The target is a bacterial DUF4440 domain-containing protein.

Target sequence: MDTSNEAQVRELIASWTHAVRSKDRDALLACHTDDVVLFDVIPPLQIQGLEAYRQQWELFFAVDPGGPGSFELTDLHVSTGDTIAFAHALLKVAGSTARLTLGCRKLDGKWLIAHEHHSFSSK

Starting minibinder sequence: LEIIVAFYALSGLNRLKEAAKAAGDEEAYEYYKKRFEKLASLIKNYMRDGSEEDEEKLERFLQ

Structure prediction before any mutation:
């Protein structure tokens, strides 16, 4: 039995969250397409491309303690086709819970995050 | 205290810092950089321990 697309996408997402917890910028960027688009919980309206993505994440790294137990996903659901996938989850960030949506592409045999959306619900 | 308010403030300080840098205004740049670093430290402390002391320090800064 080959490794399923769902299993590969789940491995990608696990790699991404591990990179965040360990503050490994190179590993973080390697999870994403060159043309990634991020919708963050703070300005600007959208973040386009790896350089802007890296800079936006430096804001998060400035405030996140990191480490084991941080940046945990719950209720992760993955839907895959052959070359496109999406996933959604709840994301625990140091006592807060955000919503996460990821859009993924399979490029040259490798799954990568092409879109990343973080949001909080209003109260 | 809602933590998103602190995140918006941090983003604002970063934008002011970068605008000062682009304008060549060294005094404004150093001012916003120092405030950014202080706020980031206060947020990180509060996110780490959730204590009333750290929440109060963060709230005082945001006022």
């Amino acid at each position: 039995m080959d490794t399923s697309n769902e299993a590969q996408v789940r491995e990608l997402i696990a790699s991404w969250t591990h990179a965040v917890r360990s503050k490994d910028r190179d590993a973080l960027l390697a999870c994403h397409t060159d043309d990634v688009v991020l919708f963050d919980v703070i300005p600007p309206l959208q973040i386009q491309g790896l350089e802007a993505y890296r800079q936006q994440w430096e804001l998060f790294f400035a405030v996140d303690p990191g480490g084991p137990g941080s940046f945990e996903l719950t209720d992760l659901h993955v839907s895959t086709g052959d070359t496109i996938a999406f996933a959604h989850a709840l994301l625990k960030v140091a006592g807060s819970t955000a919503r996460l949506t990821l859009g993924c592409r399979k490029l040259d045999g490798k799954w990568l995050i092409a879109h990343e959306h973080h949001s909080f619900s209003s109260k | 205290l809602e933590i998103i308010v602190a995140f918006y403030a941090l983003s604002g300080l970063n934008r002011l810092k970068e605008a000062a840098k682009a304008a060549g205004d060294e005094e404004a740049y150093e001012y916003y950089k120092k405030r950014f670093e202080k706020l980031a430290s206060l947020i990180k402390n509060y996110m780490r321990d959730g204590s009333e002391e750290d929440e109060e320090k963060l709230e005082r800064f945001l006022q």

All structures and binding effects described here were predicted by computation, and none was measured in a lab.

## Variant 1: S11K + N14M

In the binder's first helix, S11 rested against target I42 and N14 against target L59. The S11K + N14M variant was predicted to be a far worse binder than the starting design. It had no reliable placement on the target, so there were no new contacts to examine. A long, charged lysine may have fitted poorly beside a hydrophobic side chain, though either mutation could have been responsible.

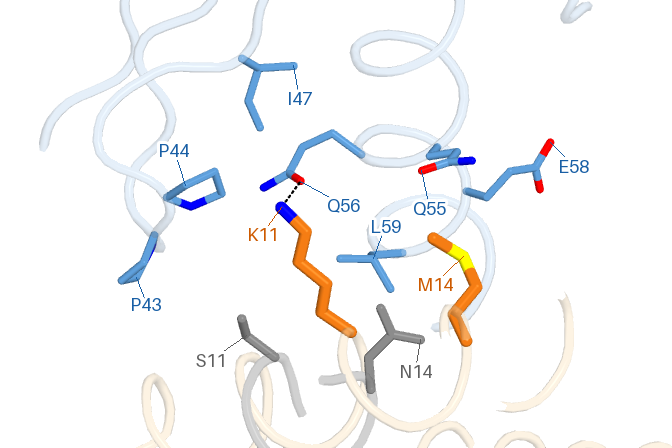
S11K + N14M, with old side chains in gray, new ones in orange, and target P43, P44, I47, Q55, Q56, E58 and L59 in blue. Each close-up shows one of several predicted models, with close polar atoms joined by dashes; the description keeps to bonds found in a majority of the models.

## Variant 2: Y8D + M47F

Binder Y8 lay against target I42 and P43, while M47, in the second helix, touched target V63, D64, P65 and A94. The Y8D + M47F variant was modelled as a stronger binder than the start and became the current lead.

D8 only grazed target P43, and F47 settled on target P65 and A94, plausibly because a flat ring suits a proline surface. Binder F7 picked up target V41 and I42, and S11 formed a hydrogen bond to the backbone of target P43. Binder I4 lost its packing, while K44 was no longer near the like-charged target K23. With so much rearranged, neither mutation could take sole credit.

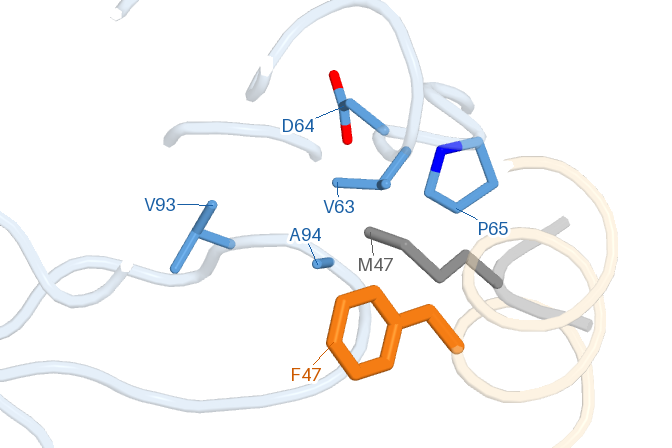
M47F with target V63, D64, P65, V93 and A94.

## Variant 3: L10I + A40F

Binder L10 skimmed target L59 and V63, and A40, in the second helix, sat against target A62. With L10I + A40F, predicted binding deteriorated sharply from the current lead. No convincing complex emerged. Alanine facing alanine suggested a close approach between helices, with little room for a phenyl ring.

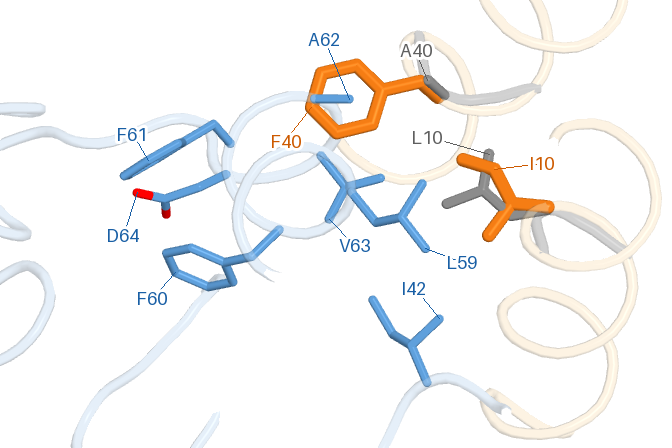
L10I + A40F laid onto the earlier design's pose, with target I42, L59, F60, F61, A62, V63 and D64.

## Variant 4: K44V + F47L

Binder K44 ran along target V63, D64 and P65, and F47 covered target P65 and A94. The K44V + F47L variant was computed to be a worse binder than the current lead. V44 reached only target V63, L47 made no stable contact, and the binder shifted, rearranging its first-helix contacts. The smaller side chains probably could not span the target loop.

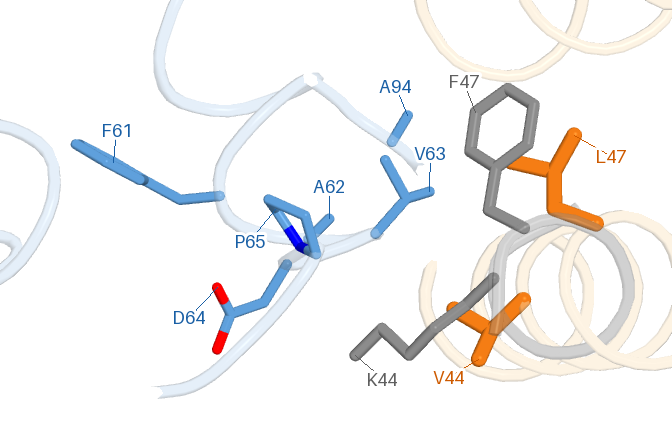
K44V + F47L with target F61, A62, V63, D64, P65 and A94.

## Variant 5: A40Q + K44E

Binder A40 faced target A62, and one turn along, K44 lay over target V63, D64 and P65. The A40Q + K44E variant was predicted to bind much more weakly than the current lead, and its position on the target was uncertain. Glutamine may have crowded a tight spot, or glutamate may have been repelled by target D64.

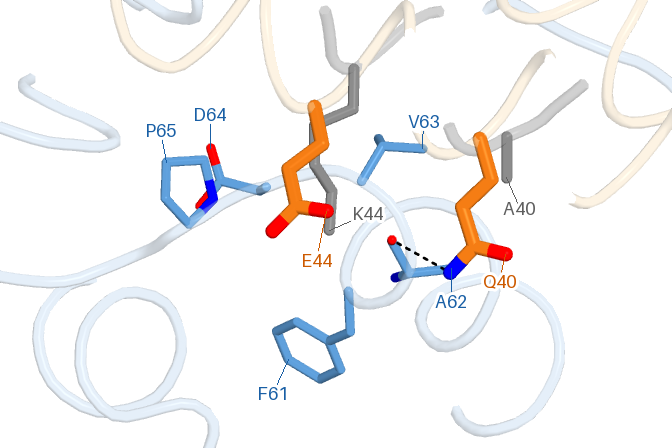
A40Q + K44E with target F61, A62, V63, D64 and P65.

## Variant 6: F36V + I43Y

In the second helix, binder F36 contacted target L59 and A62, and I43 contacted target V63. For F36V + I43Y, modelled binding fell far below the current lead's. With no dependable bound structure, the cause could only be inferred: valine may have left a gap, while tyrosine added bulk and a polar hydroxyl at a hydrophobic contact.

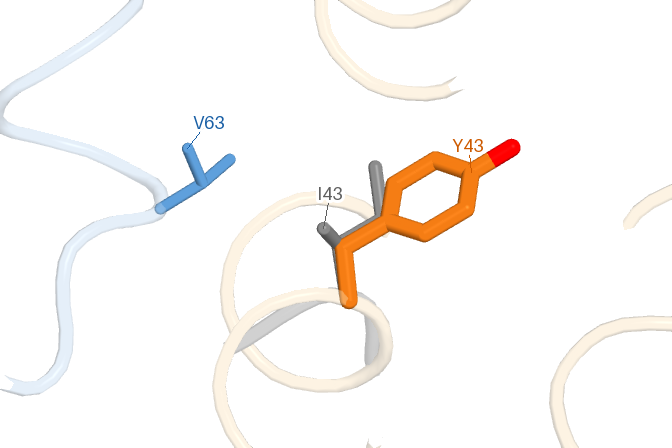
I43Y laid onto the earlier design's pose, with target V63.

## Variant 7: D8E + L10F

Binder D8 just brushed target P43, as L10 did target L59 and V63. The D8E + L10F variant was expected to be a worse binder than the current lead. F10 nestled against target L59, A62 and V63, and E8 grazed target I42. However, binder F7 lost target V41, and S11 lost its hydrogen bond and packing with target P43. The larger ring may have nudged the first helix out of its seat.

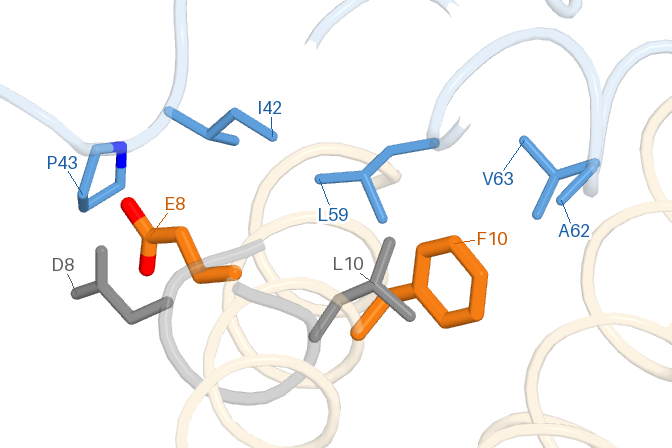
D8E + L10F with target I42, P43, L59, A62 and V63.

## Variant 8: V5D + L10I

Binder V5 had no consistent target contact, and L10 lightly touched target L59 and V63. The V5D + L10I variant was computed to be a weaker binder than the current lead. D5 stayed off the target and I10 met target V63, while binder S11 traded target P43 for I42. Both new residues favor helices less than those they replaced, which may have mattered. Since L10I allowed a defined complex here, A40F looked the likelier cause of variant 3's collapse.

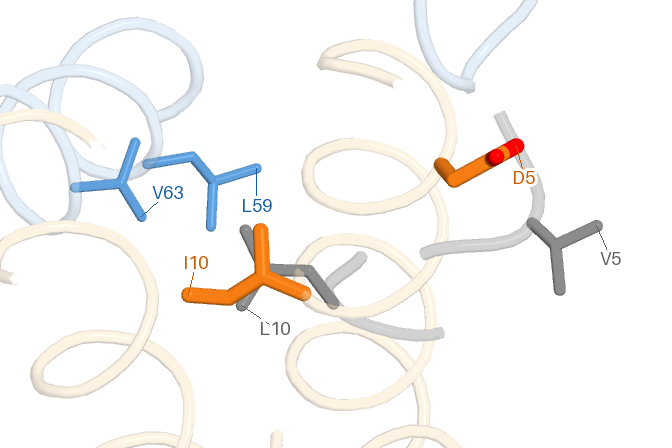
V5D + L10I with target L59 and V63.

## Variant 9: F7W + L10M

Binder F7 leaned on target V41 and I42, with L10 at the fringe of target L59 and V63. For F7W + L10M, predicted binding dropped steeply from the current lead. W7 kept those contacts and added target F60 and V63, and M10 engaged target L59 and V63. But binder A40 left target A62, and K44 lost target D64 and again approached the positive target K23. Extra bulk on the first helix seemed to have unseated the second.

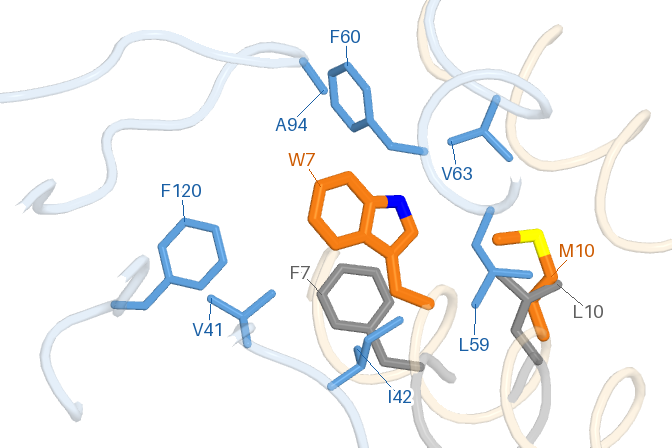
F7W + L10M with target V41, I42, L59, F60, V63, A94 and F120.

## Variant 10: L10F + F36Y

Binder L10 scarcely reached target L59 and V63, whereas F36 pressed on target L59 and A62. The L10F + F36Y variant was modelled as a far worse binder than the current lead. F10 made the same contacts as in variant 7, with the same losses at binder F7 and S11, and Y36 only brushed target A62. The larger drop this time suggested that a hydroxyl was unwelcome at binder position 36.

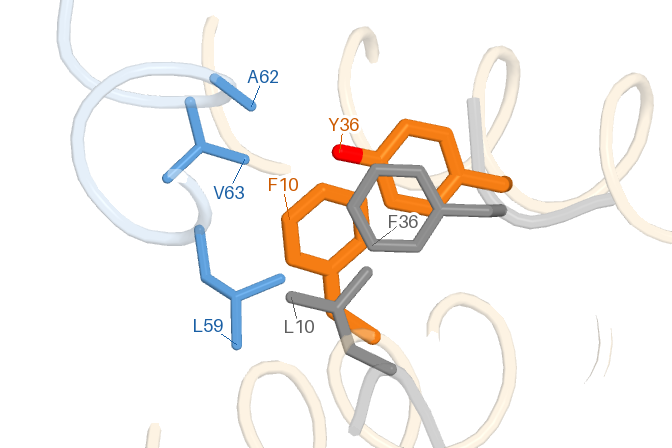
L10F + F36Y with target L59, A62 and V63.

## Variant 11: D8W + S11L

Binder D8 grazed target P43, while S11 rested on that proline and hydrogen-bonded to its backbone. The D8W + S11L variant was predicted to be a much weaker binder than the current lead, and could not be placed with confidence. Alongside variant 1, this hinted at little space around binder position 11, although the tryptophan could also have interfered.

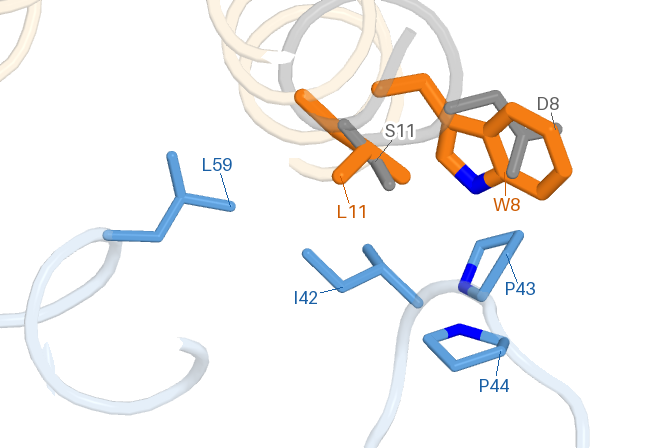
D8W + S11L with target I42, P43, P44 and L59.

## Variant 12: N14E + F47H

Binder N14 touched target L59, and F47 lay on target P65 and A94. With N14E + F47H, computed binding deteriorated greatly relative to the current lead. No trustworthy binding mode was found. Both mutations raised polarity against nonpolar target residues, probably making those spots costlier to bury.

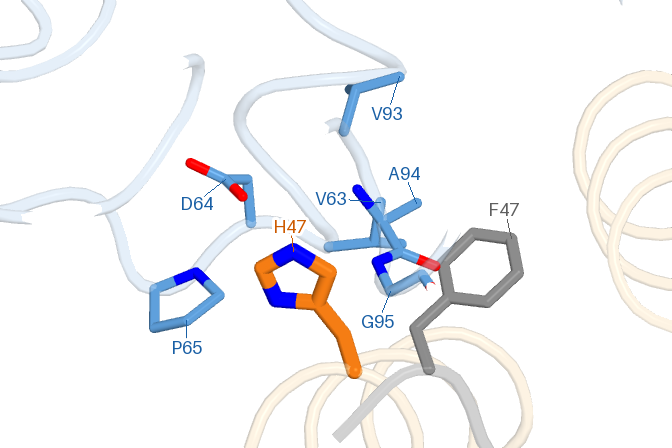
F47H with target V63, D64, P65, V93, A94 and G95.

## Variant 13: F47M + R48I

Binder F47 and R48 both contacted target P65, and F47 also met target A94. The F47M + R48I variant was expected to be a worse binder than the current lead. I48 kept the proline contact, but M47 lost it, touching target V63 and A94, and the first-helix contacts changed. This again pointed to phenylalanine at binder position 47, without isolating its effect.

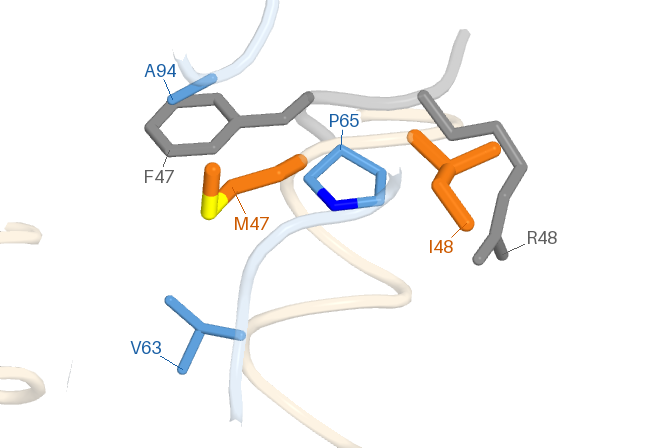
F47M + R48I with target V63, P65 and A94.

## Variant 14: I4Q + I43M

Binder I4 made only glancing contact with target V41, and I43 sat on target V63. The I4Q + I43M variant was predicted to be a far stronger binder than the current lead, and replaced it.

Q4 hydrogen-bonded to the backbone of target V41, M43 kept target V63, and binder L10 now packed there too. Loops often leave backbone groups free for a partner such as glutamine, and flexible, unbranched methionine may have let the binder settle closer. Their separate contributions remained unknown.

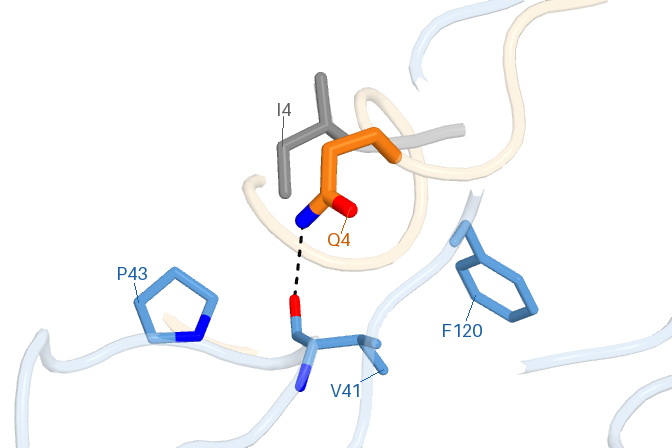
I4Q with target V41, P43 and F120.

## Variant 15: S11G + E56R

Binder S11 still touched target P43 and bonded to its backbone, while E56, in the third helix, had no lasting target contact. For S11G + E56R, predicted binding improved over the current lead, and both mutations were carried forward.

G11 only skimmed target I42 and P43, and R56 stayed off the interface, so the contacts did not explain the gain. The serine's hydrogen bond, lost in several poorer variants, was apparently dispensable, at least in this background.

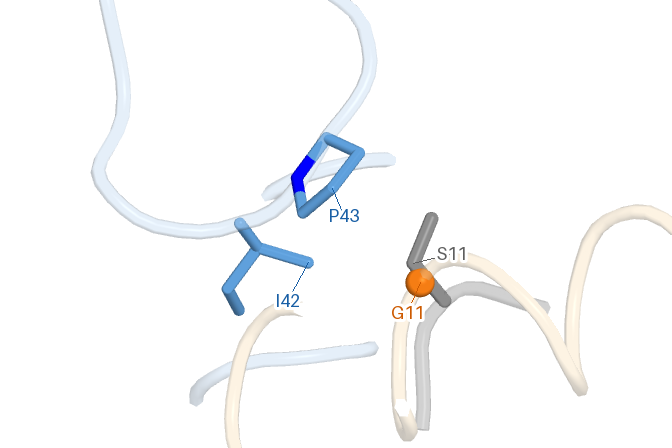
S11G with target I42 and P43.

## Variant 16: Y29F + E55R

Neither binder Y29, in the second helix, nor E55, in the third, consistently touched the target. The Y29F + E55R variant was modelled as about as good a binder as the current lead, and was not kept. The new residues also stayed clear of the target, probably explaining the lack of change.

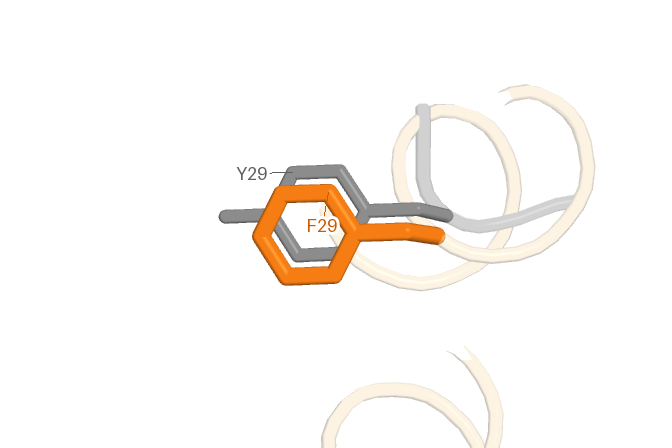
Y29F, with no target residue near enough to draw.

## Variant 17: I3V + E37D

Binder I3 rested on target F120, while E37 had no stable target partner. The I3V + E37D variant was much the same as the current lead in predicted binding, and the lead stayed. V3 gave up target F120 for faint contact with target A94 and S96, and D37 remained unengaged. The lost contact therefore seemed to contribute little.

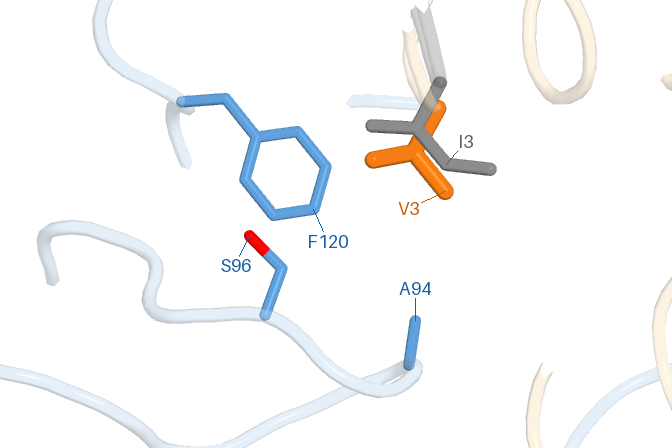
I3V with target A94, S96 and F120.

## The final design and the target's preferences

The best design was variant 15, carrying I4Q + Y8D + S11G + I43M + M47F + E56R. It was predicted to bind far better than the start, with a confidently modelled interface.

Final sequence: LEIQVAFDALGGLNRLKEAAKAAGDEEAYEYYKKRFEKLASLMKNYFRDGSEEDERKLERFLQ

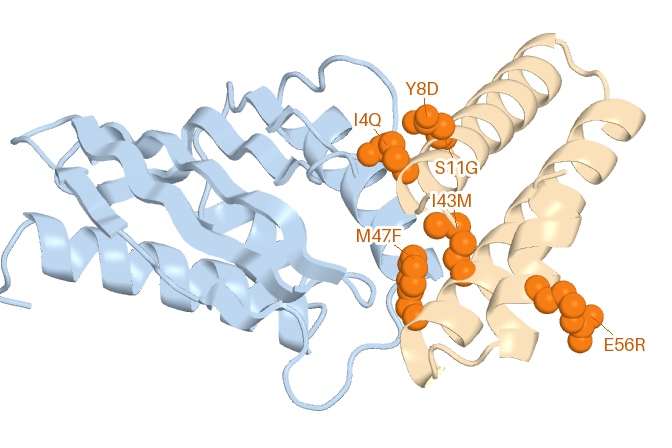
The whole final complex, with the target in pale blue, the binder in pale orange, and side chains that differ from the start as orange spheres.

The predictions favored a closely fitted, mostly hydrophobic face across the binder's first two helices. Phenylalanines carried much of it: F7 on target V41, I42, A94 and F120, F36 on target L59 and A62, and F47 on target V63, P65 and A94. Between them, the preferred design had aliphatic L10 and M43 against target V63, a small A40 opposite target A62, and a tiny residue at binder position 11. Around the edges, binder Q4 bonded to the backbone of target V41, N14 touched target L59, and the long K44 and R48 reached target P65.

Because mutations came in pairs, the preference at any one position remained an inference. On the binder, the predictions argued against extra bulk at 7, 10, 11 and 40, tyrosine at 36 or 43, smaller replacements for F36 or F47, and a short or acidic residue at 44. They favored keeping both helices seated over gaining local contacts with a bigger side chain.